# Fitting a minibinder to ThiS

An exposed phenylalanine sits on a strand of the Vibrio sulfur carrier protein ThiS, within the site covered by an 85-residue minibinder. All structures and outcomes here are computed predictions, with nothing measured in a lab.

Target sequence: MLITVSVNGVTQQIKSQSTLTSLQHEFDLPTVGCVFAINDQIIPKGLWKTQQLCEGDQISLFQAIAGG

Starting binder: GEEEEENELLAEAIKQLLYEVIGEPPIEIEGEDIKVTVESENVPIVIEILETLKENIKEQAKNSPFARKLLEILEKILKELEQKQ

Backbone model:
């Protein structure tokens, strides 16, 4: 079963049992140097693999990429 | 209140982000205070990382109170880092 979420305003369809960690894997998102929020609430990294995503969740991903 | 708790969560997220990149906790959070503990040789790379993060959220900060709060925390950390230089 698929649900609809957005990542930085871009709509995605994902499995209903997805977590932030599975989202990272499926869409090849950064696993380090980033911050996630769902519906304007920060999700601490310790919760990424247990935070289940719901229909209509608005996910914000903020990245820090150092050029060296 | 709720704003103070949200600020602590934001600062903790930034601390964990930095820890992952440089392998040591470069800041400490004591209540609402942010203290810079990064070694002086790592200060330039931490500043670069935080400036990059700040640039990546600027557009969102125009329309999002949440992104603006994150930007404010980043600026506070950068200010402490600049004083360490």
């Amino acid at each position: 079963m698929l649900i609809t979420v957005s990542v930085n305003g871009v709509t995605q369809q994902i499995k209903s049992q997805s977590t932030l960690t599975s989202l990272q894997h499926e869409f090849d998102l950064p696993t380090v140097g980033c911050v996630f929020a769902i519906n304007d609430q920060i999700i601490p990294k310790g919760l990424w693999k247990t935070q289940q995503l719901c229909e209509g969740d608005q996910i914000s991903l903020f990245q820090a990429i150092a050029g060296g | 209140g709720e704003e103070e708790e949200e600020n602590e969560l934001l600062a903790e997220a930034i601390k964990q982000l930095l820890y992952e990149v440089i392998g040591e906790p470069p800041i400490e959070i004591e209540g609402e205070d942010i203290k810079v503990t990064v070694e002086s040789e790592n200060v330039p790379i931490v500043i670069e990382i935080l400036e990059t993060l700040k640039e990546n959220i600027k557009e969102q900060a125009k329309n999002s109170p949440f992104a603006r709060k994150l930007l404010e925390i980043l600026e506070k950390i950068l200010k402490e880092l600049e004083q360490k230089q």

Each trial mutates the best design so far. Residues belong to the binder unless marked as the target's.

## Trial 1: E20D+F66T

E20 in helix 1 forms a salt bridge with target K45, while F66 in helix 3 covers target A37, D40, I42 and F62. Does E20D+F66T compromise recognition of the target?

No, predicted recognition improves, and both mutations are kept. D20 retains the bridge and adds target V32. T66 hydrogen-bonds to the side chain and backbone of target D40, which may help anchor that loop.

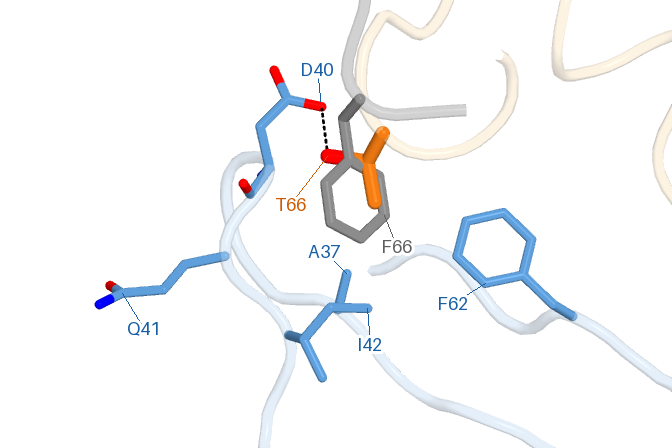
F66T beside target D40, I42 and F62, with the old side chain gray, the new one orange and target residues blue. Each close-up shows one of several predicted models, with close polar atoms joined by dashes; some don't hold up in repeat predictions, and the text doesn't count them.

## Trial 2: L10I+V21K+T52S

In helix 1, L10 meets target I42 and V21 grazes target G33; T52 in helix 2 rests on target A64 and I65. Would you expect these mutations to loosen the binder's hold?

No, the modelled hold is about the same, and they are not kept. I10 and K21 lie against the same partners, while S52 touches target A66 and hydrogen-bonds to the target's I65 backbone, perhaps an even trade.

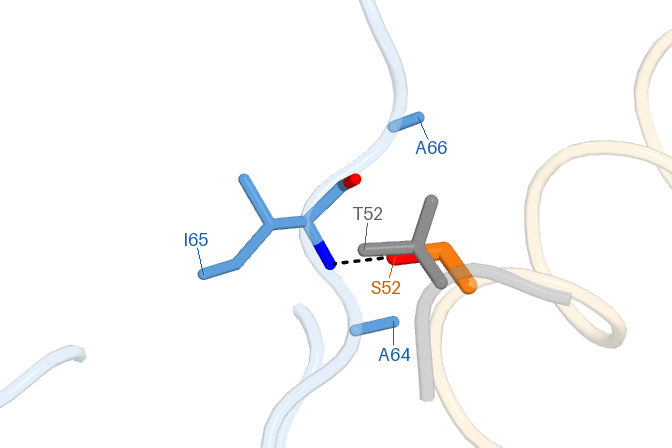
T52S beside target A64, I65 and A66.

## Trial 3: I49E+Q60K

In helix 2, I49 brushes target A64, while Q60 lies against target F62 and hydrogen-bonds to the target's N8 and L61 backbone. What is the expected binding outcome?

Probably diminished binding, so the pair is dropped. K60 keeps target N8 and F62 but loses the backbone bond. E49 makes little contact, and its charge may be unwelcome near nonpolar target A64 and I65.

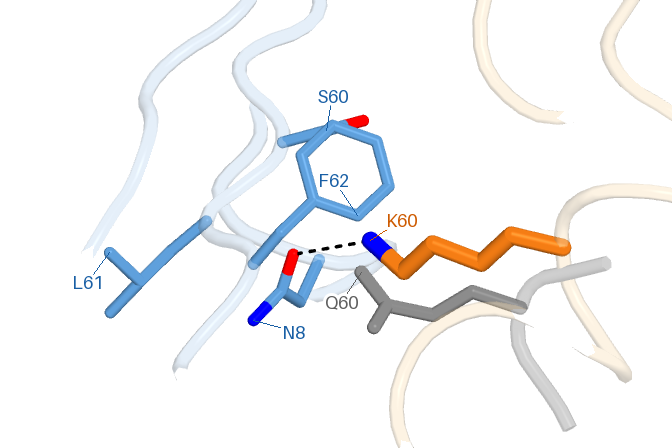
Q60K beside target N8, L61 and F62.

## Trial 4: L10F+L17I

L10 touches target I42, and L17, further along helix 1, meets target G33, C34 and A64. Does L10F+L17I compromise recognition?

No, predicted recognition is essentially unaffected, and the design stays as it is. F10 still meets target I42, and I17 exchanges target A64 for V35, apparently preserving comparable hydrophobic packing.

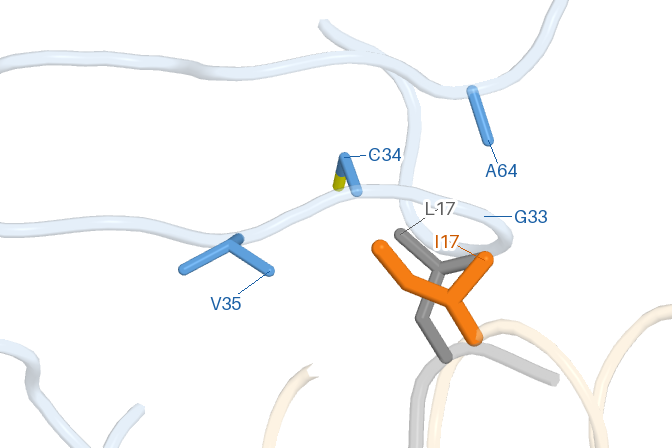
L17I beside target G33, C34, V35 and A64.

## Trial 5: L17F+I49V

L17 sits against target G33, C34 and A64, the last of which I49 only skims. Would you expect L17F+I49V to loosen the hold?

Yes, the predicted hold loosens, and neither is kept. V49 remains peripheral, while F17 loses target C34, suggesting that a rigid ring fits this spot poorly.

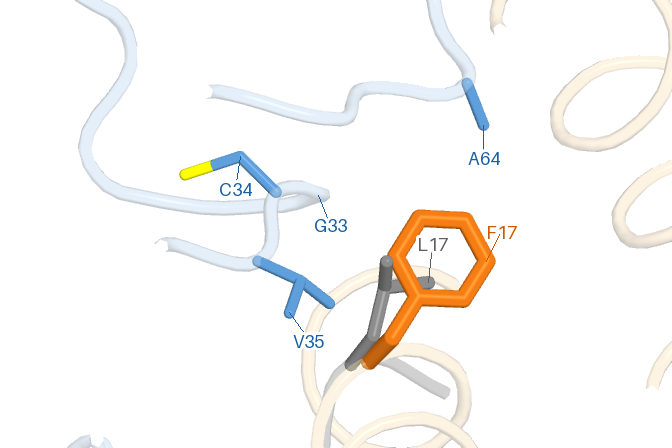
L17F beside target G33, C34 and A64.

## Trial 6: L10F+L53K

L10 contacts target I42, and L53 in helix 2 spans target F62, Q63 and A64. What is the expected binding outcome?

Probably weaker binding, so both are discarded. K53 retains only target A64, and I57 loses target F62. Since L10F is tolerated in trial 4, the likelier cause is a charge entering a hydrophobic patch.

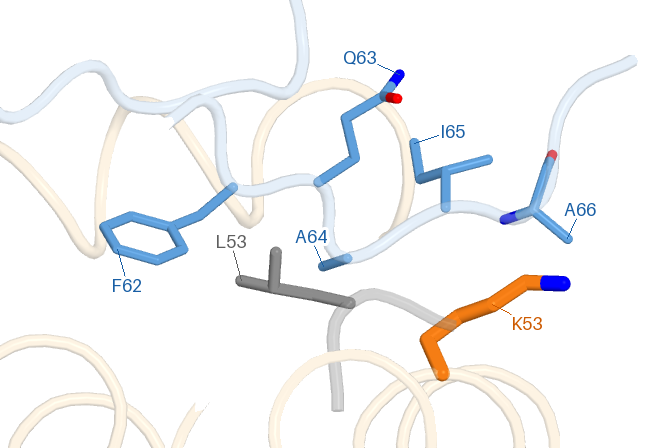
L53K beside target F62, Q63 and A64.

## Trial 7: L9W+T52F+N56H

L9 in helix 1 touches target I42, T52 meets target A64 and I65, and N56 in helix 2 hydrogen-bonds to the target's Q63 backbone. Do these mutations compromise recognition?

Yes, predicted recognition suffers severely, and they are dropped. No reliable binding arrangement emerges. Three larger rings may crowd the interface, but none can be singled out.

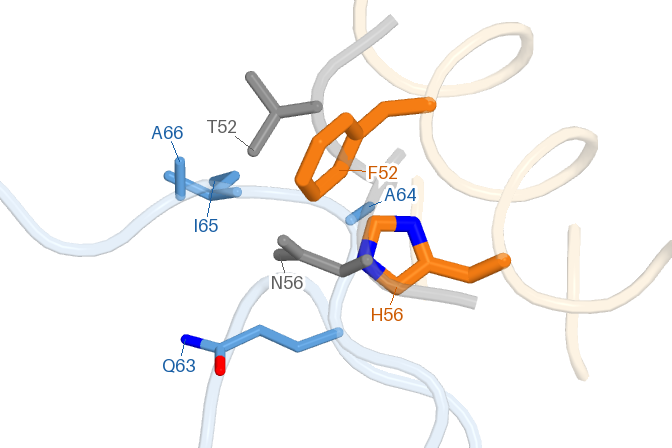
T52F and N56H beside target Q63, A64 and I65.

## Trial 8: A13V+Q16P+T52I

In helix 1, A13 meets target V35 and Q16 meets target K45; T52 rests on target A64 and I65. Would you expect this trio to loosen the hold?

Yes, the modelled hold loosens, and the trio is rejected. V13 adds target I42 and I52 keeps its partners, but P16 loses target K45. Proline lacks a backbone NH and may distort the helix.

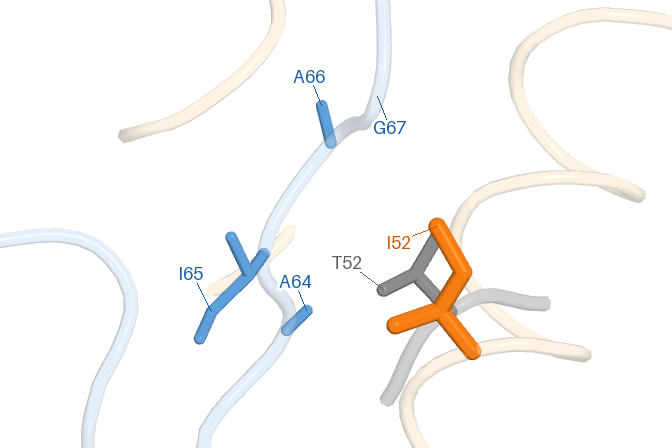
T52I beside target A64, I65 and A66.

## Trial 9: L17V+N56S

L17 contacts target G33, C34 and A64, while N56 bonds to the target's Q63 backbone. What is the expected binding outcome?

Probably improved binding, and both carry forward. V17 gives up target A64, while S56 keeps its bond and settles against target F62 and Q63. D20 gains a hydrogen bond to the target's G33 backbone. Smaller side chains may let the helices sit closer to ThiS.

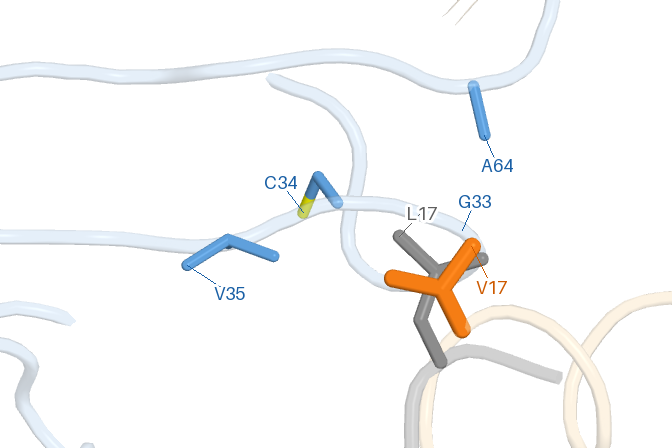
L17V beside target G33, C34 and A64.

## Trial 10: L9M+D20S

L9 rests on target I42 and P44; D20 touches target V32, bonds to target G33 and pairs with target K45. Does L9M+D20S compromise recognition?

Yes, predicted recognition is compromised, so neither stays. S20 keeps the backbone bond but cannot form the salt bridge, and M9 makes only glancing contacts. Either loss could matter.

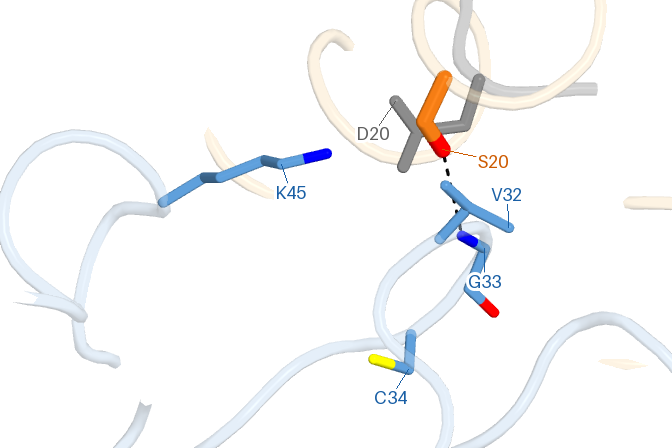
D20S beside target V32, G33 and K45.

## Trial 11: T52M+S64R

T52 lies along target A64, I65 and A66, and S64, in a loop, hydrogen-bonds to target D40. Would you expect T52M+S64R to loosen the hold?

No, the predicted hold is roughly unchanged, and the pair is set aside. R64 forms a salt bridge with target D40 and reaches target Q58. M52 loses target I65 and T66 loses a bond to target D40, possibly cancelling the gain.

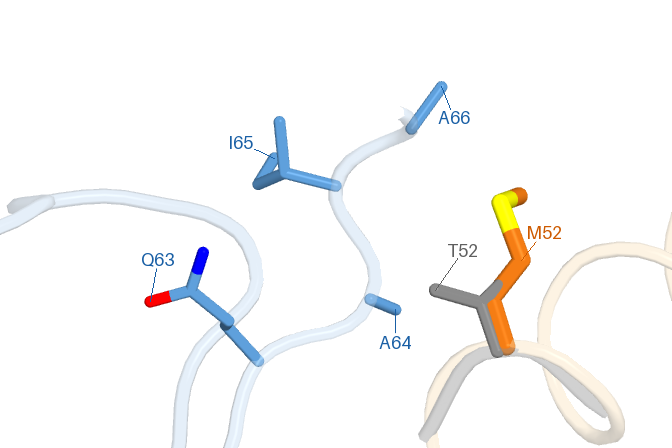
T52M beside target A64, I65 and A66.

## Trial 12: S56Y+P65R+L70M

S56 touches target F62 and bonds to the target's Q63 backbone. In helix 3, P65 grazes target D40 and L70 meets target F62. What is the expected binding outcome?

Probably greatly diminished binding, and all are dropped. R65 remains marginal, Y56 loses the backbone bond, and both Y56 and M70 leave target F62. Tyrosine may be too bulky for this close approach.

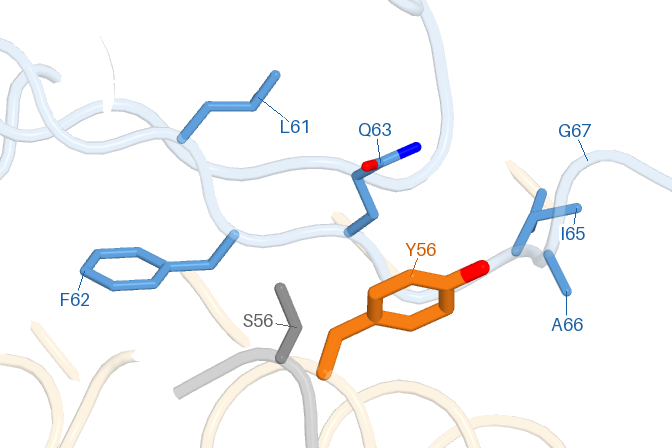
S56Y beside target F62 and Q63.

## Trial 13: L9V+Q16E+L53V

L9 covers target I42 and P44, Q16 touches target K45, and L53 spans target F62 to A64. Do these mutations compromise recognition?

Yes, predicted recognition falls sharply, and none is kept. The binder cannot be placed with confidence, so contacts offer no explanation. Shortening two leucines plausibly removes needed hydrophobic reach.

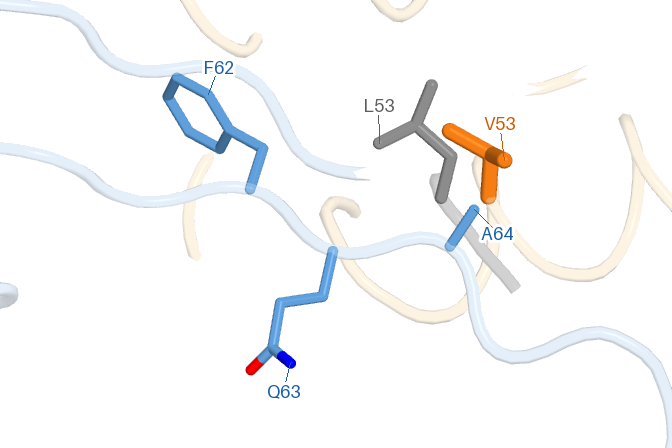
L53V beside target F62, Q63 and A64.

## Trial 14: L10I+I57V+T66L

L10 meets target I42, I57 in helix 2 meets target F62, and T66 bonds to target D40 while touching target I42. Would you expect these mutations to loosen the hold?

No, the modelled hold tightens, and all are adopted. I10 and V57 keep their partners. L66 gives up threonine's side-chain bonds but still bonds to target D40 through its own backbone. A13 gains target I42 and A67 gains target F62, suggesting snugger packing overall.

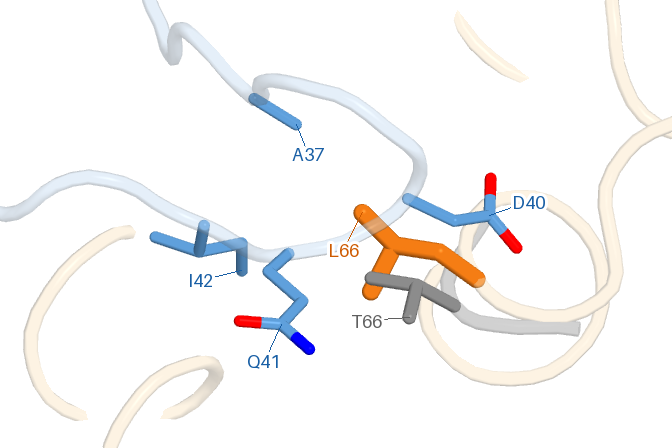
T66L beside target D40, Q41 and I42.

## Trial 15: E5R+Q60H+L70M

E5 in helix 1 has no lasting target contact. Q60 hydrogen-bonds to the target's N8, S60 and L61 backbone and, like L70, touches target F62. What is the expected binding outcome?

Probably improved binding, and all three are kept. H60 retains only the bond to target N8, H60 and M70 both meet target F62, and R5 finds no steady partner. These contacts do not explain the gain.

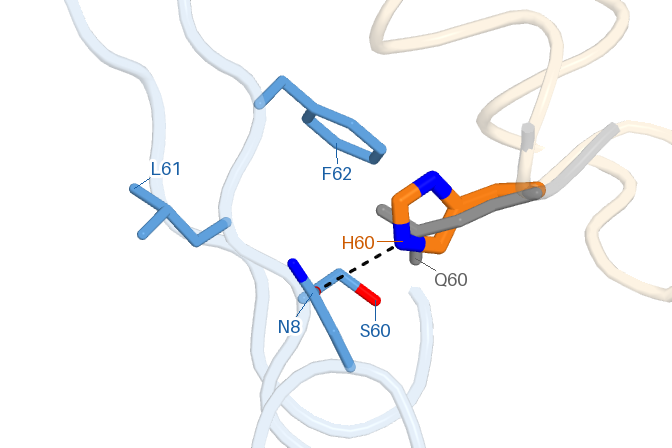
Q60H beside target N8, S60, L61 and F62.

## Trial 16: Q16N+V21K+K76E

Q16 touches target K45, V21 meets target I65, and K76 in helix 3 has no steady target partner. Does this combination compromise recognition?

Yes, predicted recognition declines, so it is discarded. N16 keeps its contact, K21 shifts to target A64 and A66, and E76 remains unengaged. With V21K tolerated in trial 2, the cause is unclear.

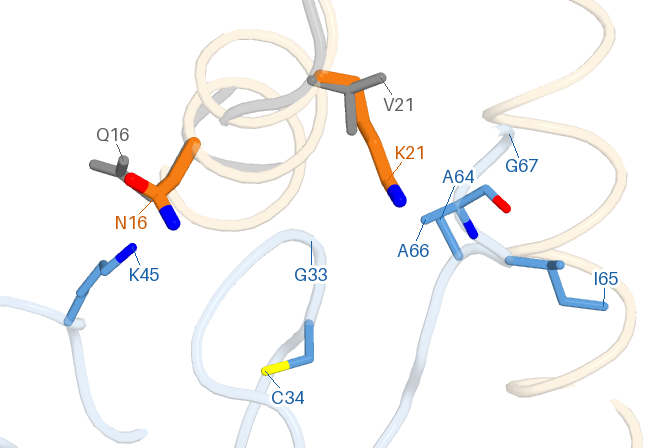
V21K and Q16N beside target K45, A64, I65 and A66.

## Trial 17: Q16D+M70L

Q16 lies against target K45, and M70 against target F62. Would you expect Q16D+M70L to loosen the hold?

Yes, the computed hold loosens, and neither stays. Both contacts persist and D16 even bonds to the target's K45 backbone, though D20 loses packing against target G33. Aspartate's low helix propensity may contribute, as may the loss of methionine's flexibility.

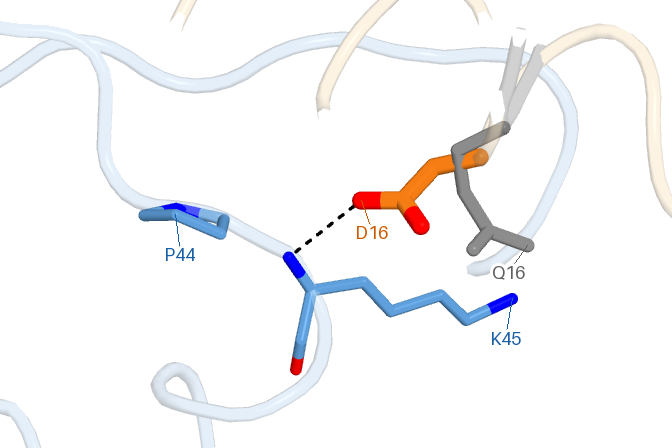
Q16D beside target P44 and K45.

## Trial 18: D20E+L53R+M70W

D20 engages target V32, G33 and K45, L53 covers target F62 and A64, and M70 also meets target F62. What is the expected binding outcome?

Probably much weaker binding, and all are rejected. No dependable complex is predicted. Charge at position 53 is a suspect, as in trial 6, though tryptophan's bulk or glutamate's length could contribute.

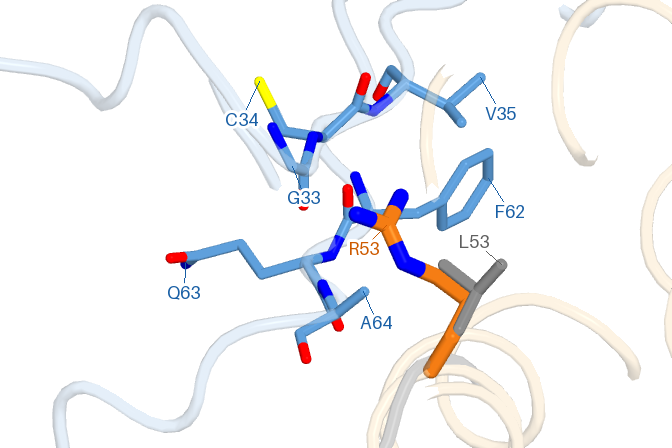
L53R laid onto the earlier design's pose, beside target F62, Q63 and A64.

## The final design

The overall best comes from trial 15 and carries E5R+L10I+L17V+E20D+N56S+I57V+Q60H+F66L+L70M. Its interface is confidently modelled, and its predicted binding is far better than that of the start.

Final sequence: GEEERENELIAEAIKQVLYDVIGEPPIEIEGEDIKVTVESENVPIVIEILETLKESVKEHAKNSPLARKMLEILEKILKELEQKQ

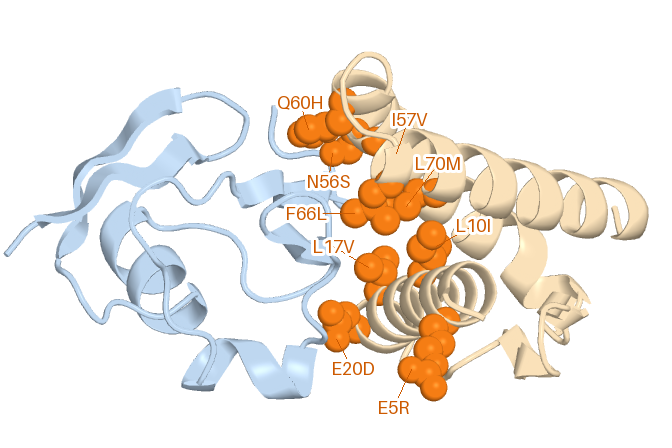
The final complex, with the target pale blue, the binder pale orange and side chains that differ from the start as orange spheres.

## What ThiS wants from a binder

Because every trial combines mutations, preferences at single positions are inferences. The predictions favor surrounding target F62 with hydrophobic L53, V57 and M70, flanked by H60, which bonds to target N8, and a small S56, which bonds to the target's Q63 backbone. They also favor aliphatic side chains at 9, 10, 13 and 66 over target I42 and P44, a compact valine at 17 against target G33 and C34, and aspartate at 20 to pair with target K45.

The predictions argue against charging or shortening L53, placing rings at 17 or 56, removing the acid at 20, or putting proline within helix 1. Every combination that replaces L9 or Q16 also fares worse. Overall, close nonpolar packing with a few well-placed polar anchors appears to count for more than extra hydrogen bonds.